Mutating a nanobody against a Rhizobium toxin

The nanobody covered two adjoining features of its target, a toxin from Rhizobium: the N-terminal strand with the short helix that follows it, and one face of a longer helix, where glutamates flank a hydrophobic patch. All structures here were computed rather than measured, so every effect on binding is a prediction.

Target sequence: MSYRLTRRAADNIREIYRRGTEIFGEAQAEAYHLHLEYVFELIADNPQISPERTEITPPARVHPAGSHLVIYRLKDNGDVIIIAVPNARADWQDNFG

Starting nanobody: QVQLQESGGGLVQPGGSLRLSCAASGSIAKNGIMGWYRQTPGNQRELVATISYRGFTYYADSLKGRFTISRENAENTVYLQMNSLKPEDTAIYYCKYNVKINEYTRVSYWGQGTQVTVSS

Computed backbone of the complex, before any changes:
Amino acid sequence: MSYRLTRRAADNIREIYRRGTEIFGEAQAEAYHLHLEYVFELIADNPQISPERTEITPPARVHPAGSHLVIYRLKDNGDVIIIAVPNARADWQDNFG
Amino acid sequence: QVQLQESGGGLVQPGGSLRLSCAASGSIAKNGIMGWYRQTPGNQRELVATISYRGFTYYADSLKGRFTISRENAENTVYLQMNSLKPEDTAIYYCKYNVKINEYTRVSYWGQGTQVTVSS
């Protein structure tokens, strides 16, 4: 089983870890990172776990992960691409349409 | 390539304990996350616990307190200590190894699974 991250998603994850370490310390940042990786794996194993959100342009699927959202899509062949991991309270929809 | 071999499953009475082991071999990376999952017939695999190379852990909320994950990096082995076992813990337990192939690609390898049966 595999999945891919966009550059934006990879950057989001690094920034989450950097800020988490600064604010909460390394142990909390590491635990949160393990939680994010688990959510990505859950999505990769169950790609349709979250419905497609057509109010977003282009349409994408949104799944919660702690204080963040995981924005992802399925390729035509069923492969999962993690597009972004924004803060749940941010205006993340502005970057999608 | 990574190969995973689980051991330590079996039949145990309620209230008993088991320790599962999973040895990883092949192209082992120091950024790999190891974990345990379990599956009952007709259901999806569910997380039990994961552990980073540095020993940081994450547990499924429902299982915290009875199960403990640990790893021995010198042997590339992850363990799951299961205490106070209940009949509902009966499942096939799978070892997983998740590795960062590059910045953008994650790959998981799964073991064959080991049966745990909790029955009087």

Residues are numbered sequentially along each chain, not by an antibody scheme. At the start, the nanobody's CDR3 loop paired with the target's strand from Met1 to Leu5, while CDR1, CDR2 and part of the framework lay against the longer helix. Every mutation was in the nanobody, and each variant was made from, and compared with, the best design so far.

1. Tyr58Arg + Asn98Gly + Ser108Pro was predicted to diminish binding. In CDR2, Tyr58 had rested on target Leu34 and hydrogen-bonded to His35. In CDR3, Asn98 had hydrogen-bonded to target Glu41, and Ser108 to the backbone of Met1. The variant could not be placed reliably. Proline lacks a backbone NH and may disrupt strand pairing, but no single mutation could be blamed.

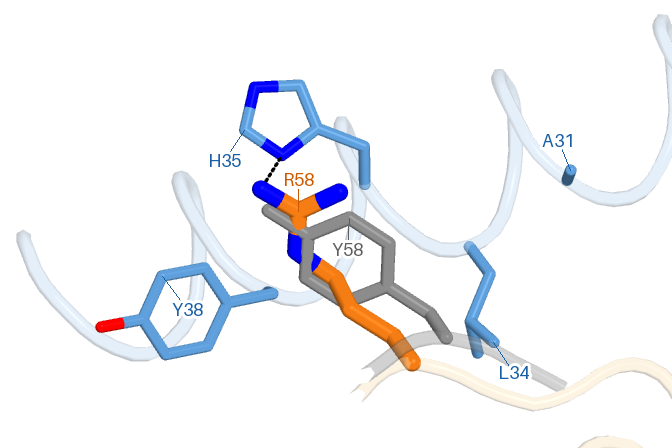
Tyr58Arg near target Leu34, His35 and Tyr38, with the old side chain gray, the new one orange and target residues blue. These views use one predicted model apiece and draw its polar contacts as dashes; the text counts only contacts that most of the models share.

2. Ser52Trp was strongly disfavored by the calculation. This small CDR2 serine had only grazed target Leu34, and with tryptophan no dependable binding arrangement emerged. A light contact need not mean there is room for a large ring.

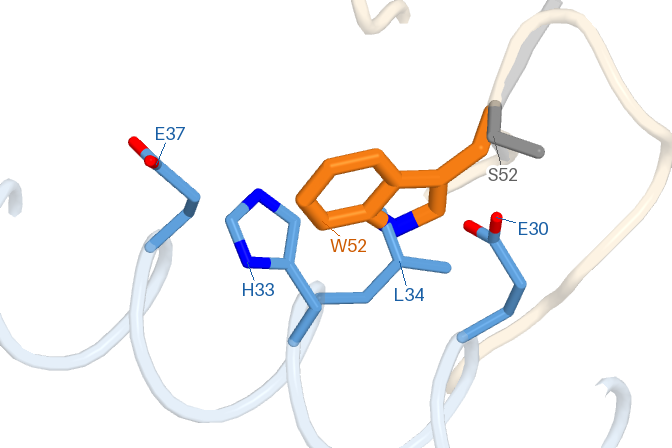
Ser52Trp laid onto the earlier design's pose, with target Glu30, His33, Leu34 and Glu37.

3. Tyr58Lys underperformed badly in silico, leaving the nanobody's position uncertain. A flexible, charged chain was probably a poor substitute for the ring lying against target Leu34 and His35.

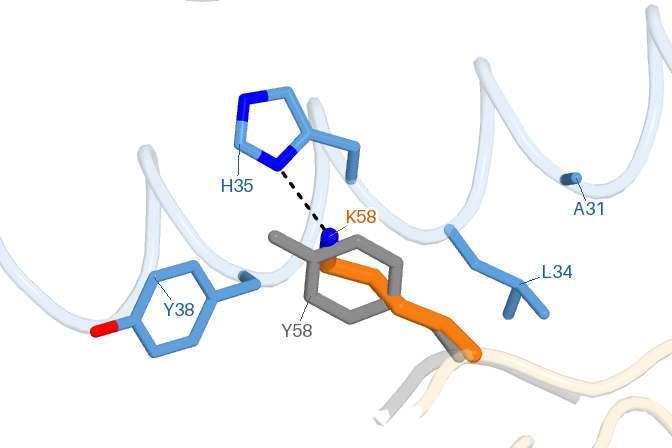
Tyr58Lys beside target Ala31, Leu34, His35 and Tyr38.

4. Tyr104Phe was predicted to boost binding and was carried forward. This CDR3 residue kept its backbone hydrogen bond to target Leu5 and its packing against Thr6, Arg7 and Ala10, though it no longer packed on Leu5. The hydroxyl had no evident partner and seemed dispensable, but no new contact explained the gain.

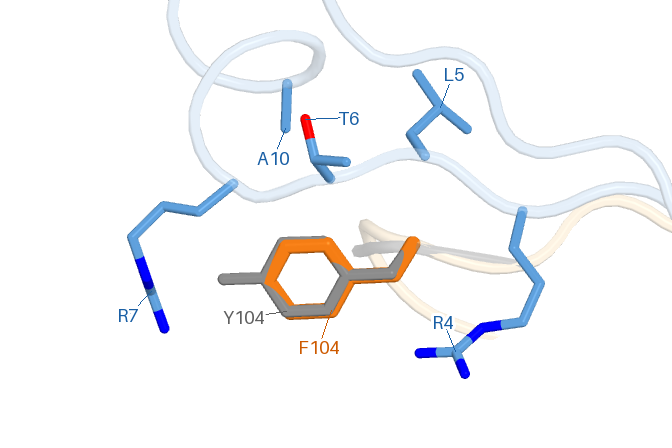
Tyr104Phe with target Leu5, Thr6, Arg7 and Ala10.

5. Tyr58Phe was predicted to destabilize the complex. The ring still lay on target Leu34 and His35, but the hydrogen bond to His35 went with the hydroxyl. New contacts from nanobody Ser52 to target Leu34 and nanobody Ser108 to target Glu41 apparently did not compensate.

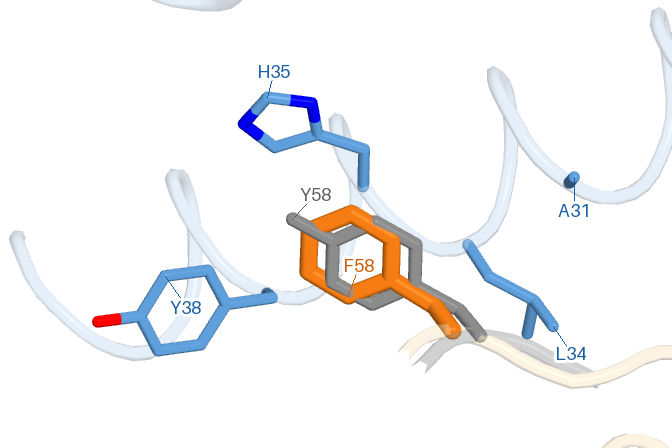
Tyr58Phe against target Leu34, His35 and Tyr38.

6. With Ser52Phe, predicted binding diminished sharply. The serine's faint contact with target Leu34 gave way to a complex that could not be modeled with confidence, again suggesting crowding.

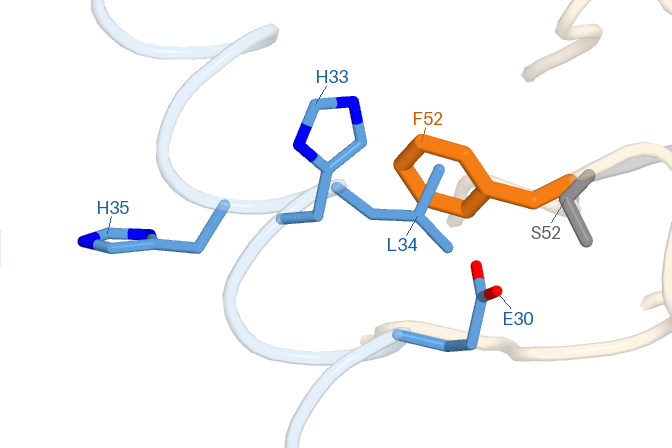
Ser52Phe superimposed on the earlier design's pose, near target Glu30, His33, Leu34 and His35.

7. Asn98Leu outperformed in silico and joined Tyr104Phe in the best design so far. Leucine gave up the hydrogen bond to target Glu41 but still packed against it. Nanobody Ser108 now hydrogen-bonded to that glutamate, and nanobody Val107 met target Ser2. A modest hydrophobic side chain may have suited this spot while a neighbor satisfied the carboxylate.

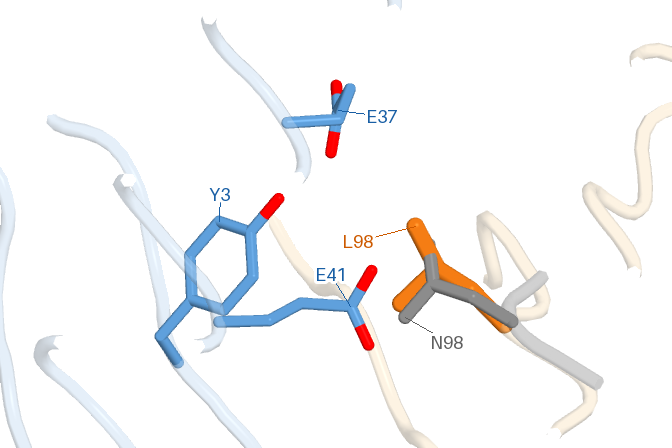
Asn98Leu among target Tyr3, Glu37 and Glu41.

8. Ser52Tyr was predicted to destabilize the complex severely. Tyrosine did pack against target Leu34, but Ile33 in CDR1 lost its contacts with target Leu34 and Glu37, and framework Gln44 lost its hydrogen bond to target Asn46. The ring seemed to make its contact at the expense of others.

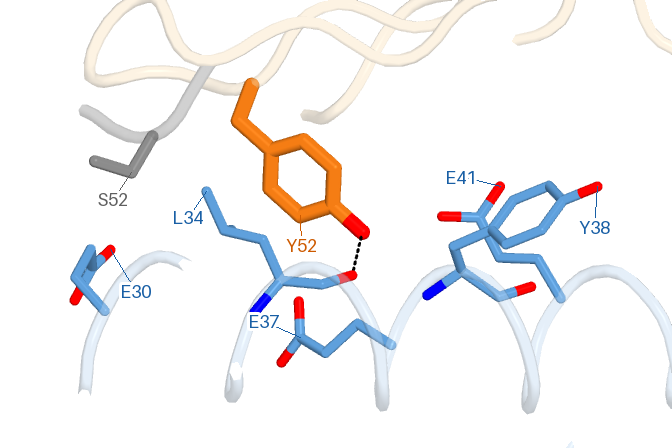
Ser52Tyr with target Glu30, Leu34, Glu37 and Tyr38.

9. Tyr58Arg, this time alone, was disfavored by the calculation. Arginine preserved both the packing on target Leu34 and His35 and the hydrogen bond to His35, so the contacts did not explain the result. Tyrosine's combination of a rigid, neutral ring and a hydroxyl may simply have fitted best.

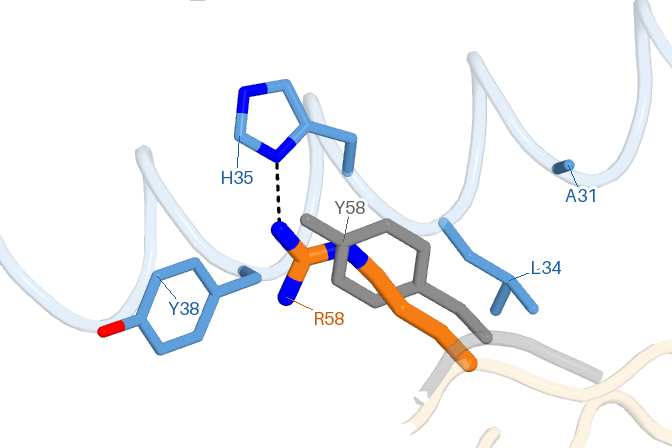
Tyr58Arg alongside target Ala31, Leu34, His35 and Tyr38.

10. Ser52Asn + Phe56Tyr + Ile101Pro was predicted to stabilize the complex, and all three mutations were kept. Asn52 hydrogen-bonded to target Glu30. Tyr56, also in CDR2, retained the packing on target Glu26, Ala27 and Glu30 and added a hydrogen bond to Glu26. Position 101 in CDR3 had no lasting target contact either way, while nanobody Arg106 gained packing on target Leu5. Neutral hydrogen-bond donors plausibly suited this acidic patch, although the credit could not be divided.

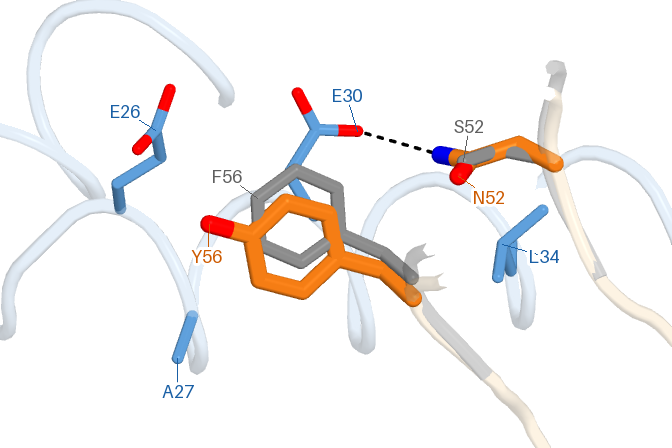
Phe56Tyr and Ser52Asn facing target Glu26, Ala27, Glu30 and Leu34.

11. Asn52Arg underperformed by a wide margin in silico. Arginine replaced the hydrogen bond to target Glu30 with a salt bridge and packed on Leu34. Meanwhile, the nanobody's framework Tyr37 traded its packing on target Tyr38 for a hydrogen bond to Glu41. As with the aromatics, size probably counted against it, despite the complementary charge.

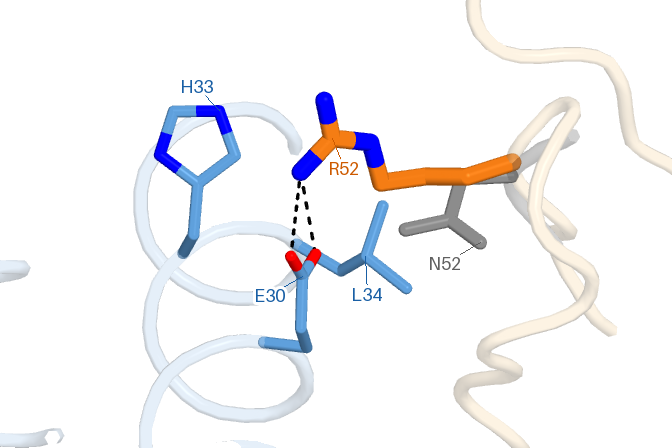
Asn52Arg near target Glu30, His33 and Leu34.

12. Tyr56Asp + Lys96Ile + Leu98Asp was predicted to diminish binding greatly, and yielded no trustworthy pose. Tyr56 had covered target Glu26 and Glu30, Lys96 in CDR3 had packed on target Glu41, and Leu98 had lightly contacted target Tyr3, Glu37 and Glu41. Adding two carboxylates and removing a positive charge opposite these glutamates probably caused repulsion.

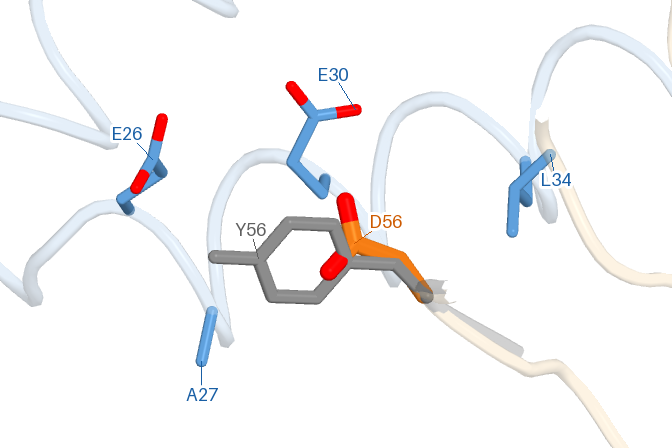
Tyr56Asp placed on the earlier design's pose, with target Glu26, Ala27, Glu30 and Leu34.

13. The calculation heavily disfavored Glu103Trp. This CDR3 glutamate had formed salt bridges with target Arg7 and Arg14 and packed on Ala10. Tryptophan found no stable contact and the nanobody adopted a different pose, suggesting that the charge pairing had helped anchor it.

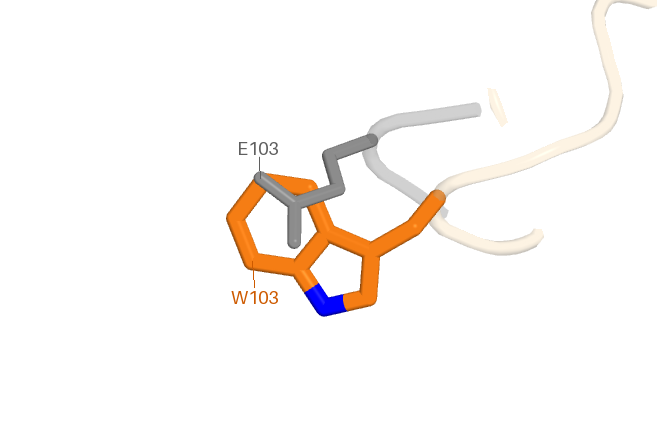
Glu103Trp with the old binder laid onto the new pose, where no target residue is near enough to draw.

14. Tyr56Thr + Leu98Lys + Ser108Thr underperformed in silico. Thr56 left target Glu26 and Ala27, hydrogen-bonding to Glu30 and packing on Glu30, Ala31 and Leu34. Lys98 formed salt bridges with target Glu37 and Glu41 and a hydrogen bond to Tyr3. Thr108 kept serine's hydrogen bonds and added packing on target Met1 and Glu41. These gains did not explain the outcome, though losing the ring or partly burying a charge may have outweighed them.

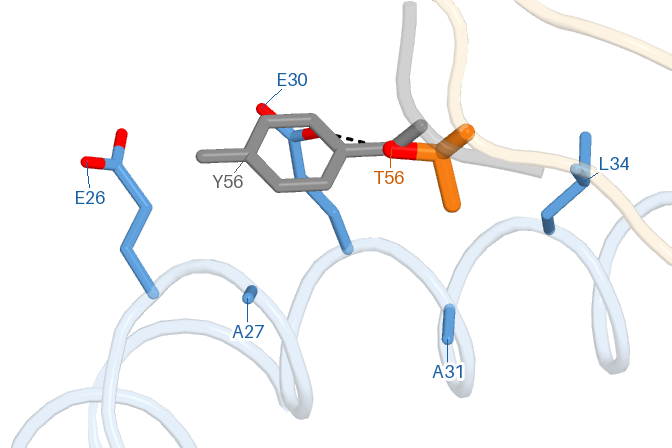
Tyr56Thr with target Glu26, Ala27, Glu30, Ala31 and Leu34.

15. Thr57Ser + Phe104Tyr + Val107Thr left predicted binding about the same and was not adopted. Position 57 in CDR2 still only brushed target Ala31 and Leu34, Tyr104 matched phenylalanine's contacts, and Thr107 added a hydrogen bond to target Ser2. Nanobody Glu103 lost its salt bridge to target Arg7 and came near the like-charged Asp11, so gains and losses may have canceled.

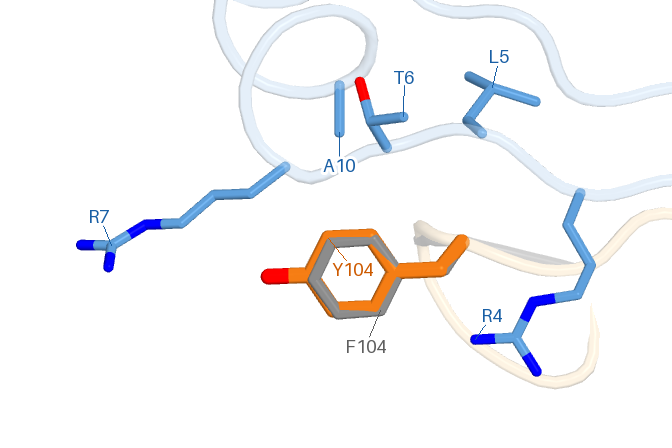
Phe104Tyr beside target Leu5, Thr6, Arg7 and Ala10.

16. Phe104Tyr alone made no clear difference in silico, so phenylalanine stayed. The backbone bond to target Leu5 and the ring's packing persisted, although nanobody Glu103 again lost its bridge to target Arg7. Phenylalanine's earlier advantage may have been small or dependent on the surrounding sequence.

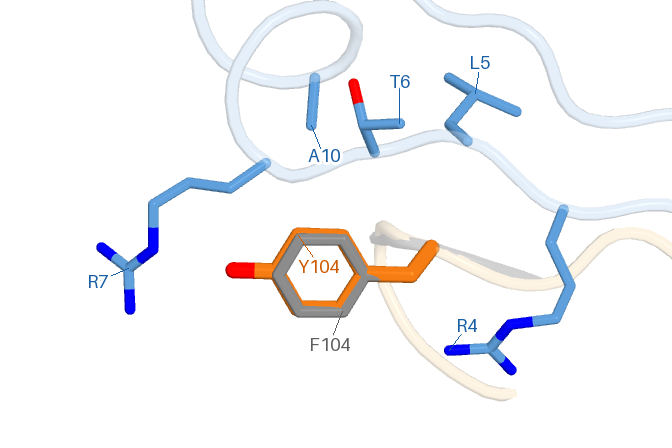
Phe104Tyr near target Arg4, Leu5, Thr6, Arg7 and Ala10.

17. By itself, Val107Thr was predicted to diminish binding. Valine, in CDR3, had been in slight contact with target Met1 and Ser2, and threonine hydrogen-bonded to Ser2. The contacts did not account for the decline, but a new hydrogen bond may fail to repay the cost of stripping water from its partners.

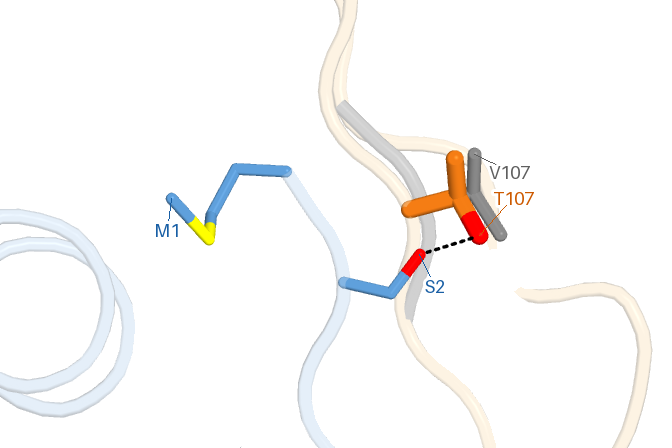
Val107Thr next to target Met1 and Ser2.

18. Leu98Phe was predicted to destabilize the complex markedly. The ring packed on target Glu37 and Glu41, where leucine had made only light contact. However, nanobody Ile33 lost target Glu37, and nanobody Thr105 and Ser108 lost their hydrogen bonds to target Arg4 and Met1, respectively. The extra bulk probably pried CDR3 away from the strand.

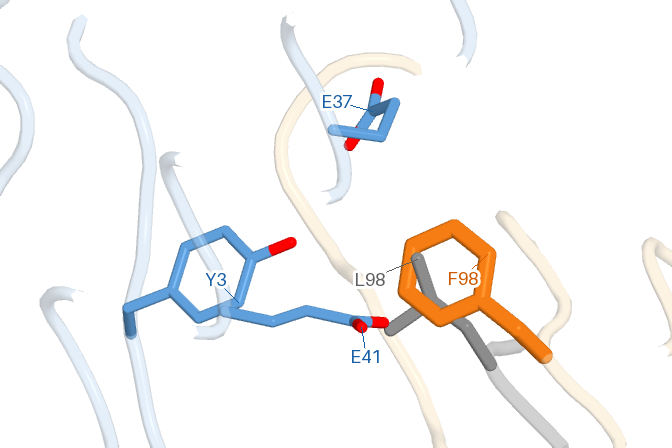
Leu98Phe among target Tyr3, Glu37 and Glu41.

The best design overall was variant 10, carrying Ser52Asn + Phe56Tyr + Asn98Leu + Ile101Pro + Tyr104Phe. It far outperformed the starting nanobody in silico, and its interface was modeled with confidence.

Final nanobody: QVQLQESGGGLVQPGGSLRLSCAASGSIAKNGIMGWYRQTPGNQRELVATINYRGYTYYADSLKGRFTISRENAENTVYLQMNSLKPEDTAIYYCKYLVKPNEFTRVSYWGQGTQVTVSS

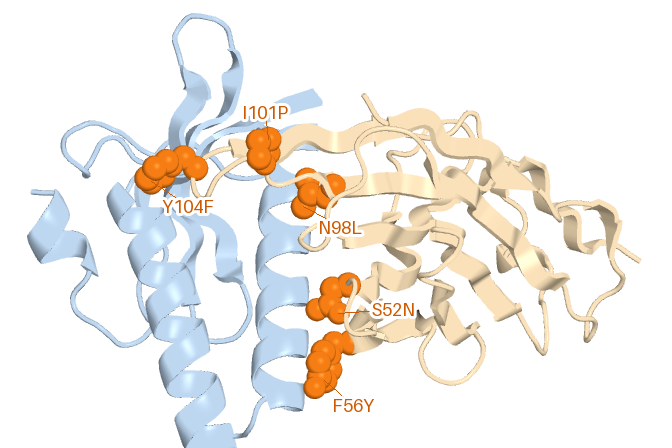
The whole final complex, with the target pale blue, the nanobody pale orange and side chains that differ from the start as orange spheres.

Along the target's N-terminal strand, the predictions favored intact backbone pairing of nanobody Phe104, Arg106 and Ser108 with target Leu5, Tyr3 and Met1. They also favored an acidic residue at nanobody position 103 facing target Arg7 and Arg14. Position 104 accepted either phenylalanine or tyrosine, and valine was preferred to threonine at 107.

On the longer helix, the predictions favored tyrosine at nanobody position 58 over target Leu34 and His35, and a medium-sized hydrophobic residue at 98. A compact polar residue at 52 and tyrosine at 56, introduced together, donated hydrogen bonds to target Glu30 and Glu26. Nanobody Ile33, Tyr37 and Leu47 covered target Leu34 and Tyr38, while nanobody Lys100 and Arg106 paired with target Glu37, though these positions were never varied.

The calculations argued against bulky residues at nanobody position 52, an aromatic ring at 98, replacing Tyr58 or Glu103, and probably negative charge opposite the target's glutamates. An added contact was no guarantee of better predicted binding, especially when it displaced those already there.